Side-chain replacements in a minibinder against a bacterial coil-containing protein

The target is a bacterial coil-containing protein, and the sequence used here may be just one domain of it. Its binding site is largely helical, with alanine, threonine and leucine side chains bordered by charged ones.

Target sequence: MAIDYTQVEGLTPEMITALTGLHDADVSALVTNRDNIKNEKIGVQEKLTAAEQIAEDARAAAVIAKEQALKSANDMDGLKTHYEEQLATATATANELTKTAQDALQSRDYGTSESSLLGMFHNDHKEVGEALLSKGLKIGYNSEQQPVTTFEYGGEVVATGIDEIKSWAGNSSVFKQYLNGVDSSGADTTQSRSSASNDGNTVQSKLAQRLKQAGL

Starting binder, 64 residues: SDEEILKLAEAIANGDNEEADRIVEEFVEKGMDRFLVFLLIQLYKIAPPENQPRIQELIERVLR

Predicted complex (target, then binder):
Amino acid sequence: MAIDYTQVEGLTPEMITALTGLHDADVSALVTNRDNIKNEKIGVQEKLTAAEQIAEDARAAAVIAKEQALKSANDMDGLKTHYEEQLATATATANELTKTAQDALQSRDYGTSESSLLGMFHNDHKEVGEALLSKGLKIGYNSEQQPVTTFEYGGEVVATGIDEIKSWAGNSSVFKQYLNGVDSSGADTTQSRSSASNDGNTVQSKLAQRLKQAGL
Amino acid sequence: SDEEILKLAEAIANGDNEEADRIVEEFVEKGMDRFLVFLLIQLYKIAPPENQPRIQELIERVLR
């Protein structure tokens, strides 16, 4: 609850409860509207996917029918042209699929790197951390097509790799103030093996395992 | 892995949609979805037209 009505003179406890309730109802209405929009988007996306599949099936059927007609007519020049067009169309479509796949994988790799780096920021500073990351976080790909995370600051690449970016941020006078604790990047780092071994036994992990055992 | 690639190509060519789906899920579970997507794009280029819609469907599924 972000508003404290108890500091307003003349308000009874009943009035304060009512004002708080109106605020919470406004927030709830916004959340509901957001969720409704998400559900509408999902439904539209499902219809689009189905329509795209029908169109592709129809395209393939038309290509097959044209081939059969040319074979029935014993039109060898027409068949040659048909196969050449088919190859050209398949190549163009494969290039588009390649572009789509590259864009999708880049978006995933960016999200993965962003999530990994957001963990270094104090909970009170997550929004600032996200904003700072958005200004410099980049995903590239090496000659082996593996993702390479870089961070740019002041127009230059200052770090390459998740661990190197965390180390740079811990030594940056700009970023240091927003990070977890004084020892988040200290001599033993936040990657301490003792902390990692204890984190592997979380209550949520045990609950998930027990639900699996119960057949849920 | 080379054996699984051949099985996938054979399942697609034979129209065995259940086998193709199973093999695709195995690649995804092994973290090989990035490799699989570009493999499927190469198969699309050389596939007969009757197989192209199915290959495109598999690509889109893996990217989702």
């Amino acid at each position: 609850m972000a508003i404290d009505y108890t500091q307003v003179e003349g308000l009874t406890p009943e009035m304060i409860t009512a004002l708080t309730g109106l605020h919470d109802a406004d927030v709830s209405a916004l959340v509901t509207n957001r969720d409704n929009i998400k559900n509408e988007k999902i439904g539209v996306q499902e219809k689009l996917t189905a329509a795209e599949q029908i169109a592709e099936d129809a395209r393939a059927a038309a290509v097959i029918a044209k081939e059969q007609a040319l074979k029935s007519a014993n039109d060898m020049d027409g068949l040659k042209t048909h196969y050449e067009e088919q190859l050209a169309t398949a190549t163009a479509t494969a290039n588009e699929l390649t572009k789509t796949a590259q864009d999708a994988l880049q978006s995933r790799d960016y999200g993965t790197s962003e999530s990994s780096l957001l963990g270094m920021f104090h909970n009170d500073h997550k929004e600032v951390g996200e904003a700072l990351l958005s200004k410099g976080l980049k995903i590239g790909y090496n000659s082996e097509q593996q993702p390479v995370t870089t961070f740019e600051y002041g127009g230059e690449v200052v770090a390459t790799g998740i661990d190197e970016i965390k180390s740079w941020a811990g030594n940056s006078s700009v970023f240091k103030q927003y990070l977890n604790g004084v020892d988040s990047s200290g001599a033993d780092t936040t990657q301490s093996r003792s902390s990692a071994s204890n984190d592997g036994n979380t209550v949520q992990s045990k609950l998930a395992q027990r639900l699996k055992q119960a057949g849920l | 892995s080379d054996e699984e690639i051949l099985k996938l190509a054979e399942a697609i060519a034979n129209g065995d949609n259940e086998e193709a789906d199973r093999i695709v899920e195995e690649f995804v579970e092994k973290g090989m979805d990035r490799f699989l997507v570009f493999l499927l794009i190469q198969l699309y280029k050389i596939a007969p037209p009757e197989n192209q819609p199915r290959i495109q469907e598999l690509i889109e599924r893996v990217l989702r």

All structures here are computed rather than measured, as is every verdict on whether a change strengthens binding, weakens it or leaves it alone.

The binder initially docks through its third and fourth helices. On helix 3, F38, I41, Y44 and K45 lie along the target from A90 to L105, while D33 and R34 form salt bridges with target R108 and D109. On helix 4, P49 and P53 rest against the target between E56 and I64. Each trial is compared with the working design, the best so far, which at first is this starting binder. Replacements always refer to the binder.

Trial 1, I41M/Y44G/Q56K, is predicted to be strongly deleterious. Binder I41, Y44 and Q56 all lean on target L97, and Y44 also covers target A90 and T93. The variant cannot be docked reliably. Glycine removes the ring and tends to destabilize helices, a plausible cause, although the three effects cannot be separated.

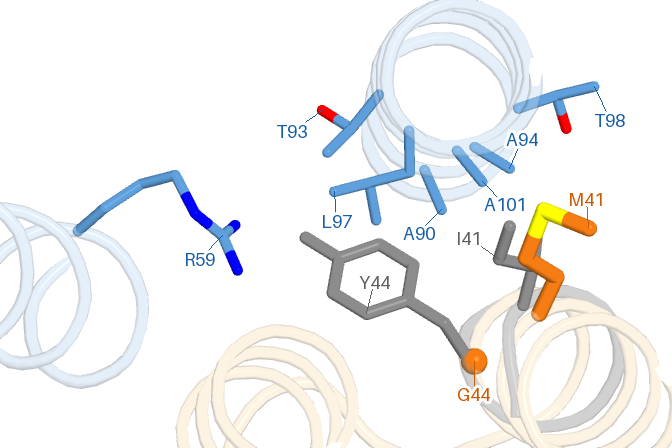
I41M and Y44G overlaid on the earlier pose near target A90, T93, A94 and L97, with old side chains gray, new ones orange and target residues blue. In every panel, a dashed line is a polar contact in that particular model; the text counts only contacts that most of the models share.

In trial 2, D33E/V62D, predicted affinity decreases sharply. Binder D33 pairs with target R108, which V62 on helix 4 only grazes. Glutamate keeps the charge at 33 with a longer reach, while aspartate puts a charge in place of a nonpolar group. Either might disturb the local fit, but no dependable pose emerges to show how.

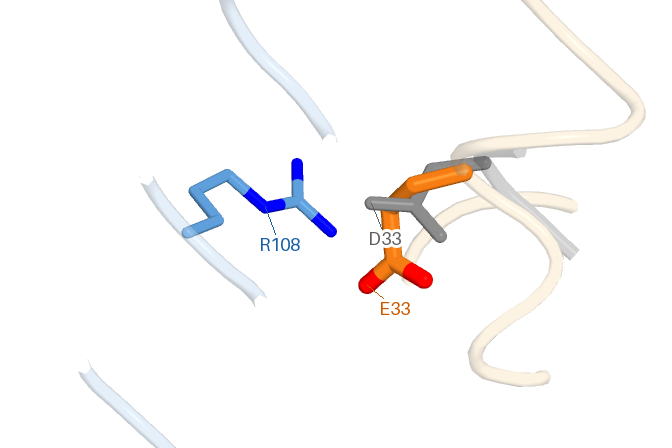
D33E overlaid on the earlier pose beside target R108.

Trial 3, R34I/F38Y/E57M, underperforms badly in silico, and its placement is uncertain. Isoleucine cannot reproduce the salt bridge from binder R34 to target D109, and tyrosine adds a hydroxyl where F38 meets target A101, Q102 and L105. Binder E57 hardly reaches target Q53, so the first two replacements are the likelier causes.

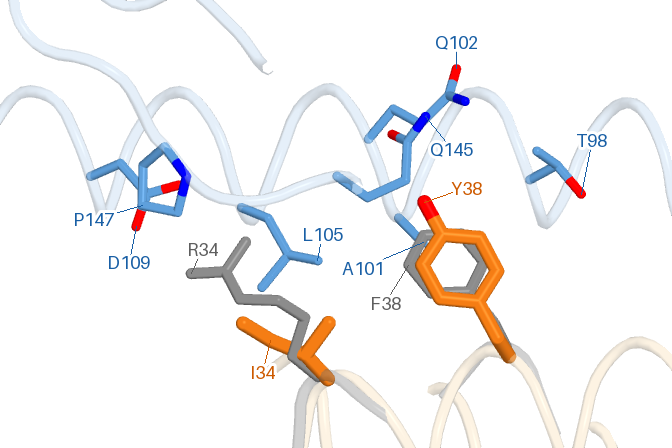
R34I and F38Y overlaid on the earlier pose near target A101, Q102, L105 and D109.

Trial 4, D33A/R34P/K45A, is expected to hurt greatly. It removes the charges that pair with target R108 and D109, and shortens the lysine lying against target A94. Proline may also strain helix 3. No convincing complex is found, and the starting binder remains the working design.

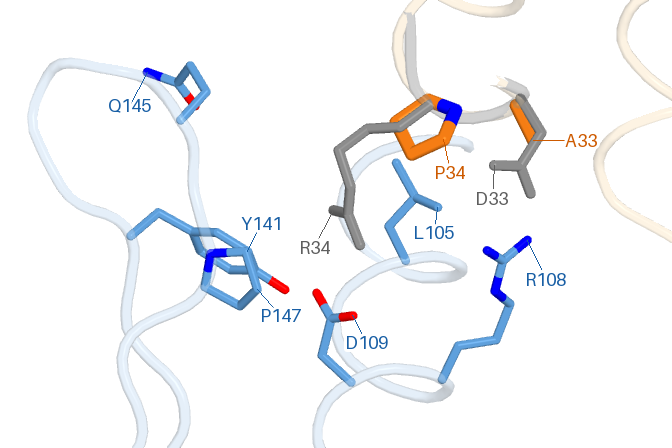
R34P and D33A overlaid on the earlier pose near target L105, R108 and D109.

Trial 5, F38M/I41A/Q56R, is predicted to be beneficial. The binder shifts, and M38 lies against target Q145 and Q204, away from the phenylalanine's former partners. A41 retains a contact with target A94 but gives up the isoleucine's packing on L97 and T98. Binder R56 keeps the contact with target L97 and adds a salt bridge to target E56, despite the nearby positive charge of target R59.

Elsewhere, binder D2 pairs with target R210, G31 makes a backbone hydrogen bond to target Q146, and D33 settles against target L105. Binder R34, K45 and Q52 lose their links to target D109, A94 and R59, respectively. Less bulk at 38 and 41 may let helix 3 reseat, but no single replacement can be credited. All three enter the working design.

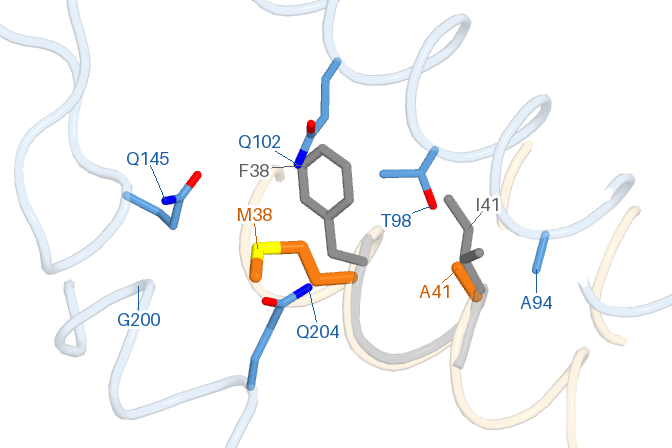
F38M and I41A, with the old binder overlaid on the new pose, near target A94, T98, Q145 and Q204.

With trial 6, E50Q/L63P, predicted affinity increases. Glutamine removes a charge from helix 4 and, like the glutamate, only brushes target I64. Proline, in the binder's terminal loop, covers the same target A101, A104 and L105 as the leucine, and may stiffen that end without breaking a helix. Binder V37 and K45 gain contacts with target T98 and A94, while D33 and I46 lose theirs with target R193 and L211. These exchanges do not clearly explain the gain. Both replacements are carried forward.

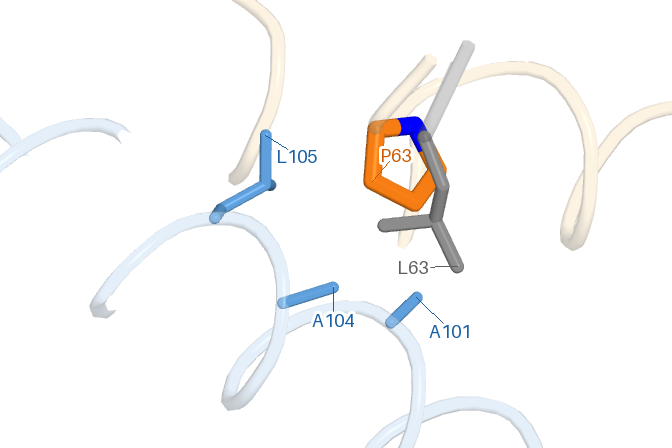
L63P beside target A101, A104 and L105.

Trial 7, D2N/F35S, is predicted to be neutral. Asparagine on helix 1 loses the salt bridge to target R210. Serine on helix 3 gives up the phenylalanine's packing on target V203 and L207, and merely skims target E144 and Q145. Both original contacts therefore seem dispensable, but with nothing gained the working design stays.

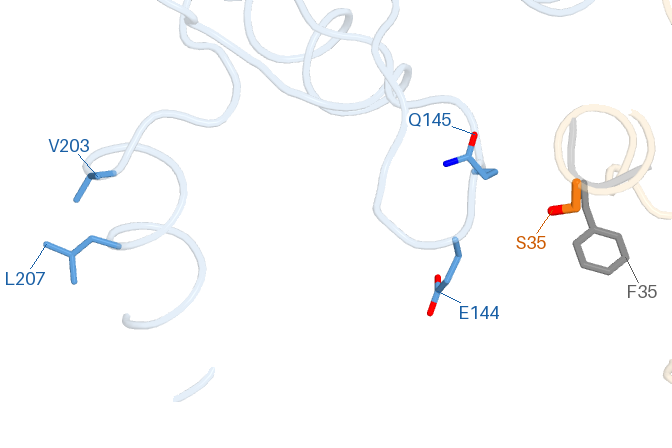
F35S with target E144, Q145, V203 and L207.

Trial 8, V28K/R54K, leaves predicted affinity about the same and is not adopted. Position 28 on helix 2 makes no lasting target contact with either side chain, and lysine at 54 drops only a glancing contact with target Q53, so both probably lie outside the interface proper. Binder R34 loses its hydrogen bond to the backbone of target Q102, and binder E60 no longer sits near the like charge of target E52.

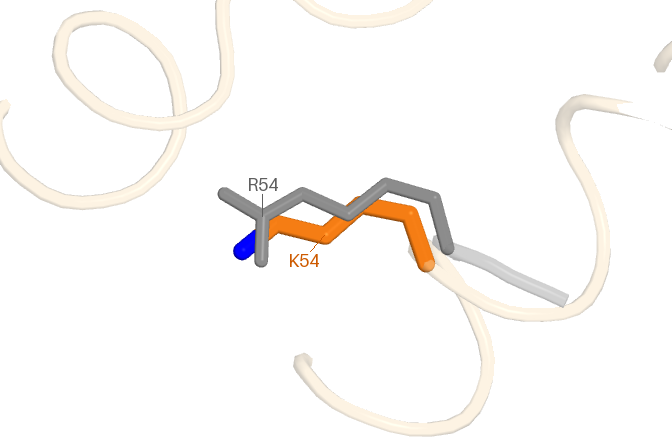
R54K, with no target residue near enough to be drawn.

Trial 9, L39P/A41Y/Y44W, is far inferior by the score and yields no trustworthy pose. In the working design, binder L39 meets target L211, A41 lies lightly against target A94 and T98, and Y44 hydrogen-bonds to target E56 while covering A90, T93, A94 and L97. Proline may distort the middle of helix 3, the larger rings may crowd the target, and tryptophan lacks the tyrosine's hydroxyl.

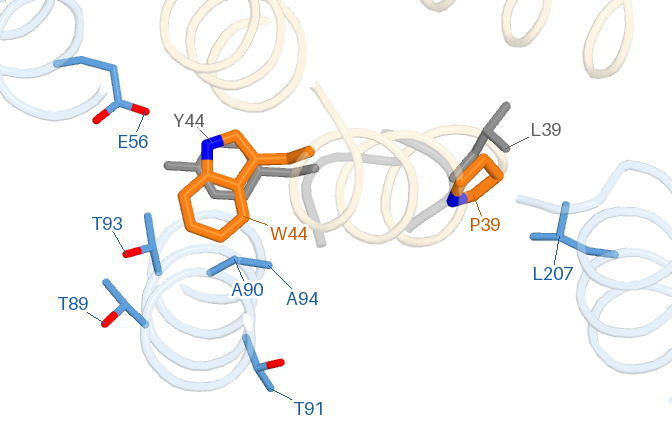
Y44W and L39P overlaid on the earlier pose near target E56, A90, T93, A94 and L207.

Trial 10, A41L/I59M, is expected to hurt substantially. Both replacements stay nonpolar, yet the binder's placement becomes unreliable. Isoleucine fitted at 41 in the starting pose, but the shifted pose may leave too little room for leucine beside target A94 and T98. Flexible methionine may also fit target L97 less well than binder I59 on helix 4.

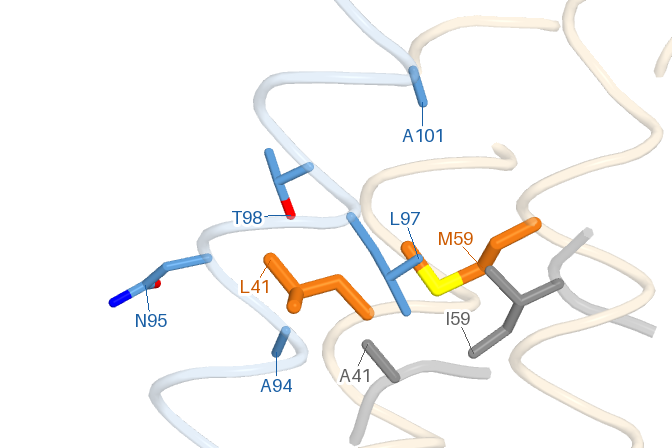
I59M and A41L near target A94, L97, T98 and A101.

For trial 11, R34N/Y44K/P53F, predicted affinity decreases steeply. In the working design, binder R34 lies along target Q102, L105, Y141 and Q145, hydrogen-bonding to Q145 and the Q102 backbone. Binder P53 fits against target E56, D57 and A60, with a backbone hydrogen bond to target Q53. The variant docks differently: N34 just reaches target A69 and S72, and neither K44 nor F53 holds a contact. Changing three separate footholds probably leaves too little to fix the original orientation.

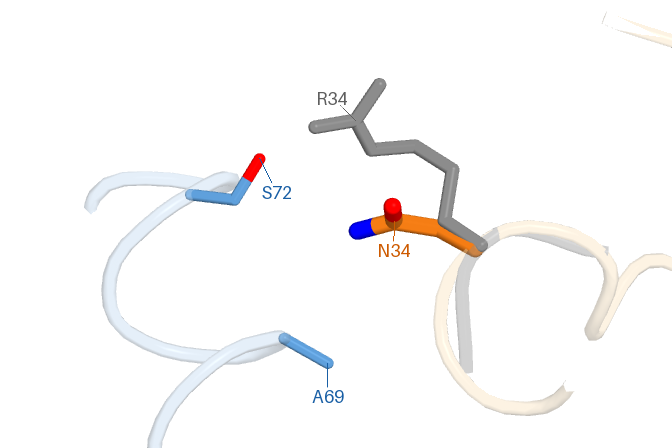
R34N, with the old binder overlaid on the new pose, near target A69 and S72.

Trial 12, V37L/P49H/E60V, is predicted to be markedly deleterious. Binder L37 trades target T98 for Q102 and L105, keeping A101. H49 hydrogen-bonds to target Q86 and still meets V63, but loses the proline's contact with target I64. V60 escapes the like charge of target E52 and also leaves L97. As the pose shifts, binder R34 loses target L105 and its bond to the Q102 backbone, and Y44 loses its bond to target E56. The larger side chains at 37 and 49 may displace better contacts than they create.

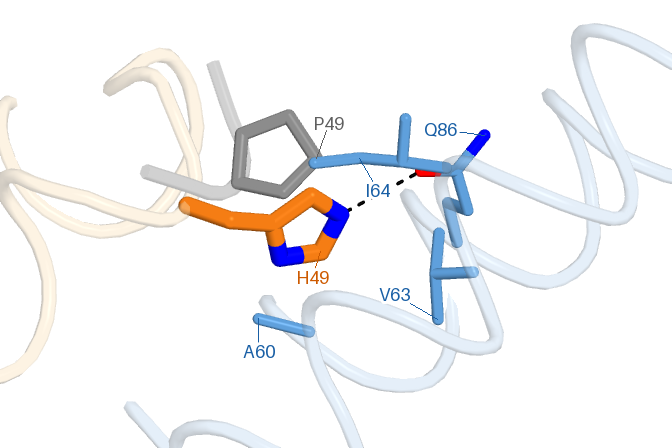
P49H beside target A60, V63, I64 and Q86.

Trial 13, D2E/L43M/Y44M, underperforms in silico, though less severely. Binder E2 lets go of target R210, and M43 no longer holds target L216. M44 keeps target T93 and A94, but loses A90, L97 and the hydrogen bond to E56. Binder P49 takes over target A60 from P53, R34 loses its Q102 backbone bond, and E60 moves off target E52. Since trial 7 tolerates losing the R210 salt bridge, the two methionines are the likelier burden.

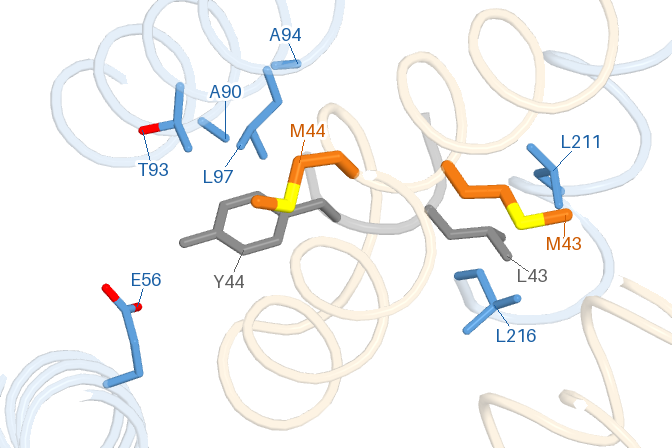
Y44M and L43M near target E56, A90, T93, A94, L97 and L216.

Trial 14, Y44R/I59K, is expected to hurt heavily, and no credible docking results. Binder Y44 and I59 both lie against target L97, so the variant brings two positive charges to a largely nonpolar patch. Burying them is probably costly, even with target E56 nearby.

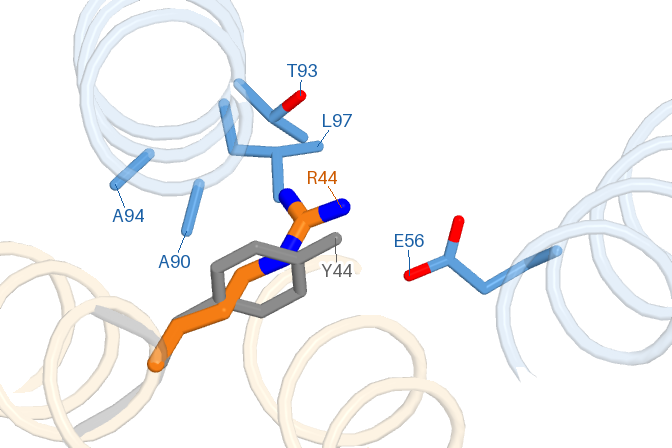
Y44R overlaid on the earlier pose near target E56, A90, T93, A94 and L97.

In trial 15, D2L/R34M/M38E, predicted affinity decreases greatly and the pose is left in doubt. Leucine cannot form a salt bridge with target R210, although that alone seems affordable. Methionine at 34 keeps a long side chain but lacks arginine's hydrogen-bond donors, and glutamate puts a charge where binder M38 nestles against target Q145 and Q204. Either could unsettle this end of helix 3.

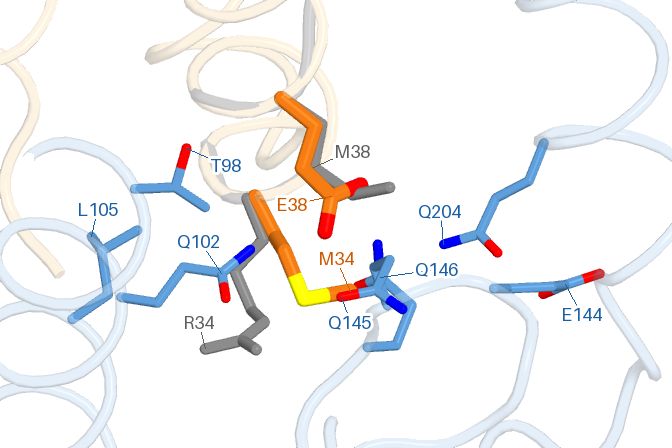
R34M and M38E overlaid on the earlier pose near target Q102, L105, Q145 and Q204.

Trial 16, D2E/E60W, performs about as well as the working design in silico and is not kept. Binder E2 again loses target R210. Tryptophan leaves target L97 for T49 and removes the like-charge pairing with target E52. Binder R56 switches its salt bridge from target E56 to E52, while R34 loses its Q102 backbone bond. Gains and losses may cancel.

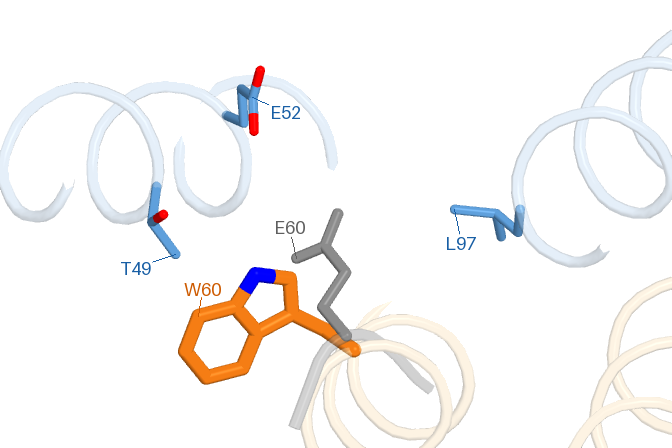
E60W near target T49, E52 and L97.

Trial 17, R34T/P53H/R56H, is predicted to be severely deleterious, with no reliable placement. Threonine is probably too short to span target Q102, L105, Y141 and Q145 as binder R34 does. Histidine is bulkier than the proline facing target A60 and, being mostly uncharged, is a poor substitute for binder R56 in the salt bridge with target E56.

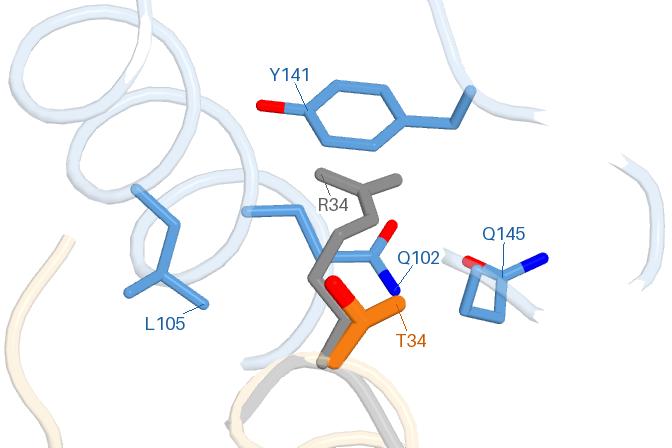
R34T overlaid on the earlier pose near target Q102, L105, Y141 and Q145.

The best design overall is that of trial 6, carrying F38M/I41A/E50Q/Q56R/L63P. It outperforms the starting binder in silico, and its interface is modelled with confidence.

Final sequence: SDEEILKLAEAIANGDNEEADRIVEEFVEKGMDRFLVMLLAQLYKIAPPQNQPRIRELIERVPR

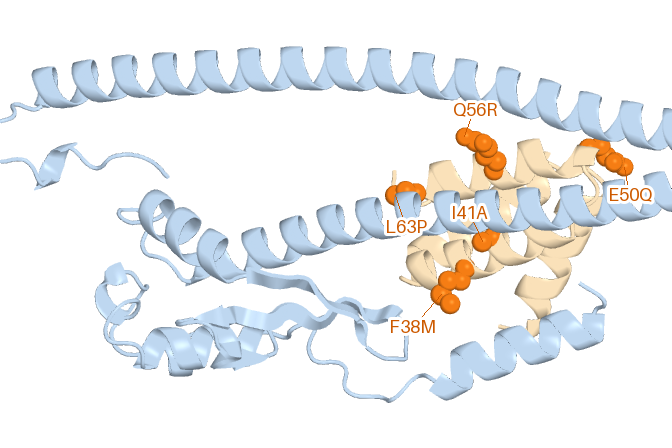
The whole final complex, with the target pale blue, the binder pale orange and side chains that differ from the start as orange spheres.

The predictions favor a binder whose helix 3 lies closely along the target from A90 to L105, although every trial changes several residues and the individual roles remain inferences. Binder position 44 favors tyrosine, with its ring on the target's A90 to L97 patch and its hydroxyl toward target E56. Position 34 favors arginine, long enough to reach target Y141 and Q145, though its bond to the Q102 backbone appears optional. Every variant that replaces either residue is predicted to do worse.

Around these, the favored combination has methionine at 38, small alanine at 41, and arginine at 56 facing the target's glutamates. Compact V37, P49 and P53, nonpolar L39, L43 and I59, and D33 opposite target R108 complete the binder's surface, while Q50 and P63 are predicted to help as a pair. Binder positions 2, 28, 35, 54 and 60 accept at least some changes at little predicted cost. The predictions argue against proline or glycine within helix 3, added bulk at 41 in the shifted pose or at 49 and 53, and charges in place of the binder's Y44 and I59 beside target L97.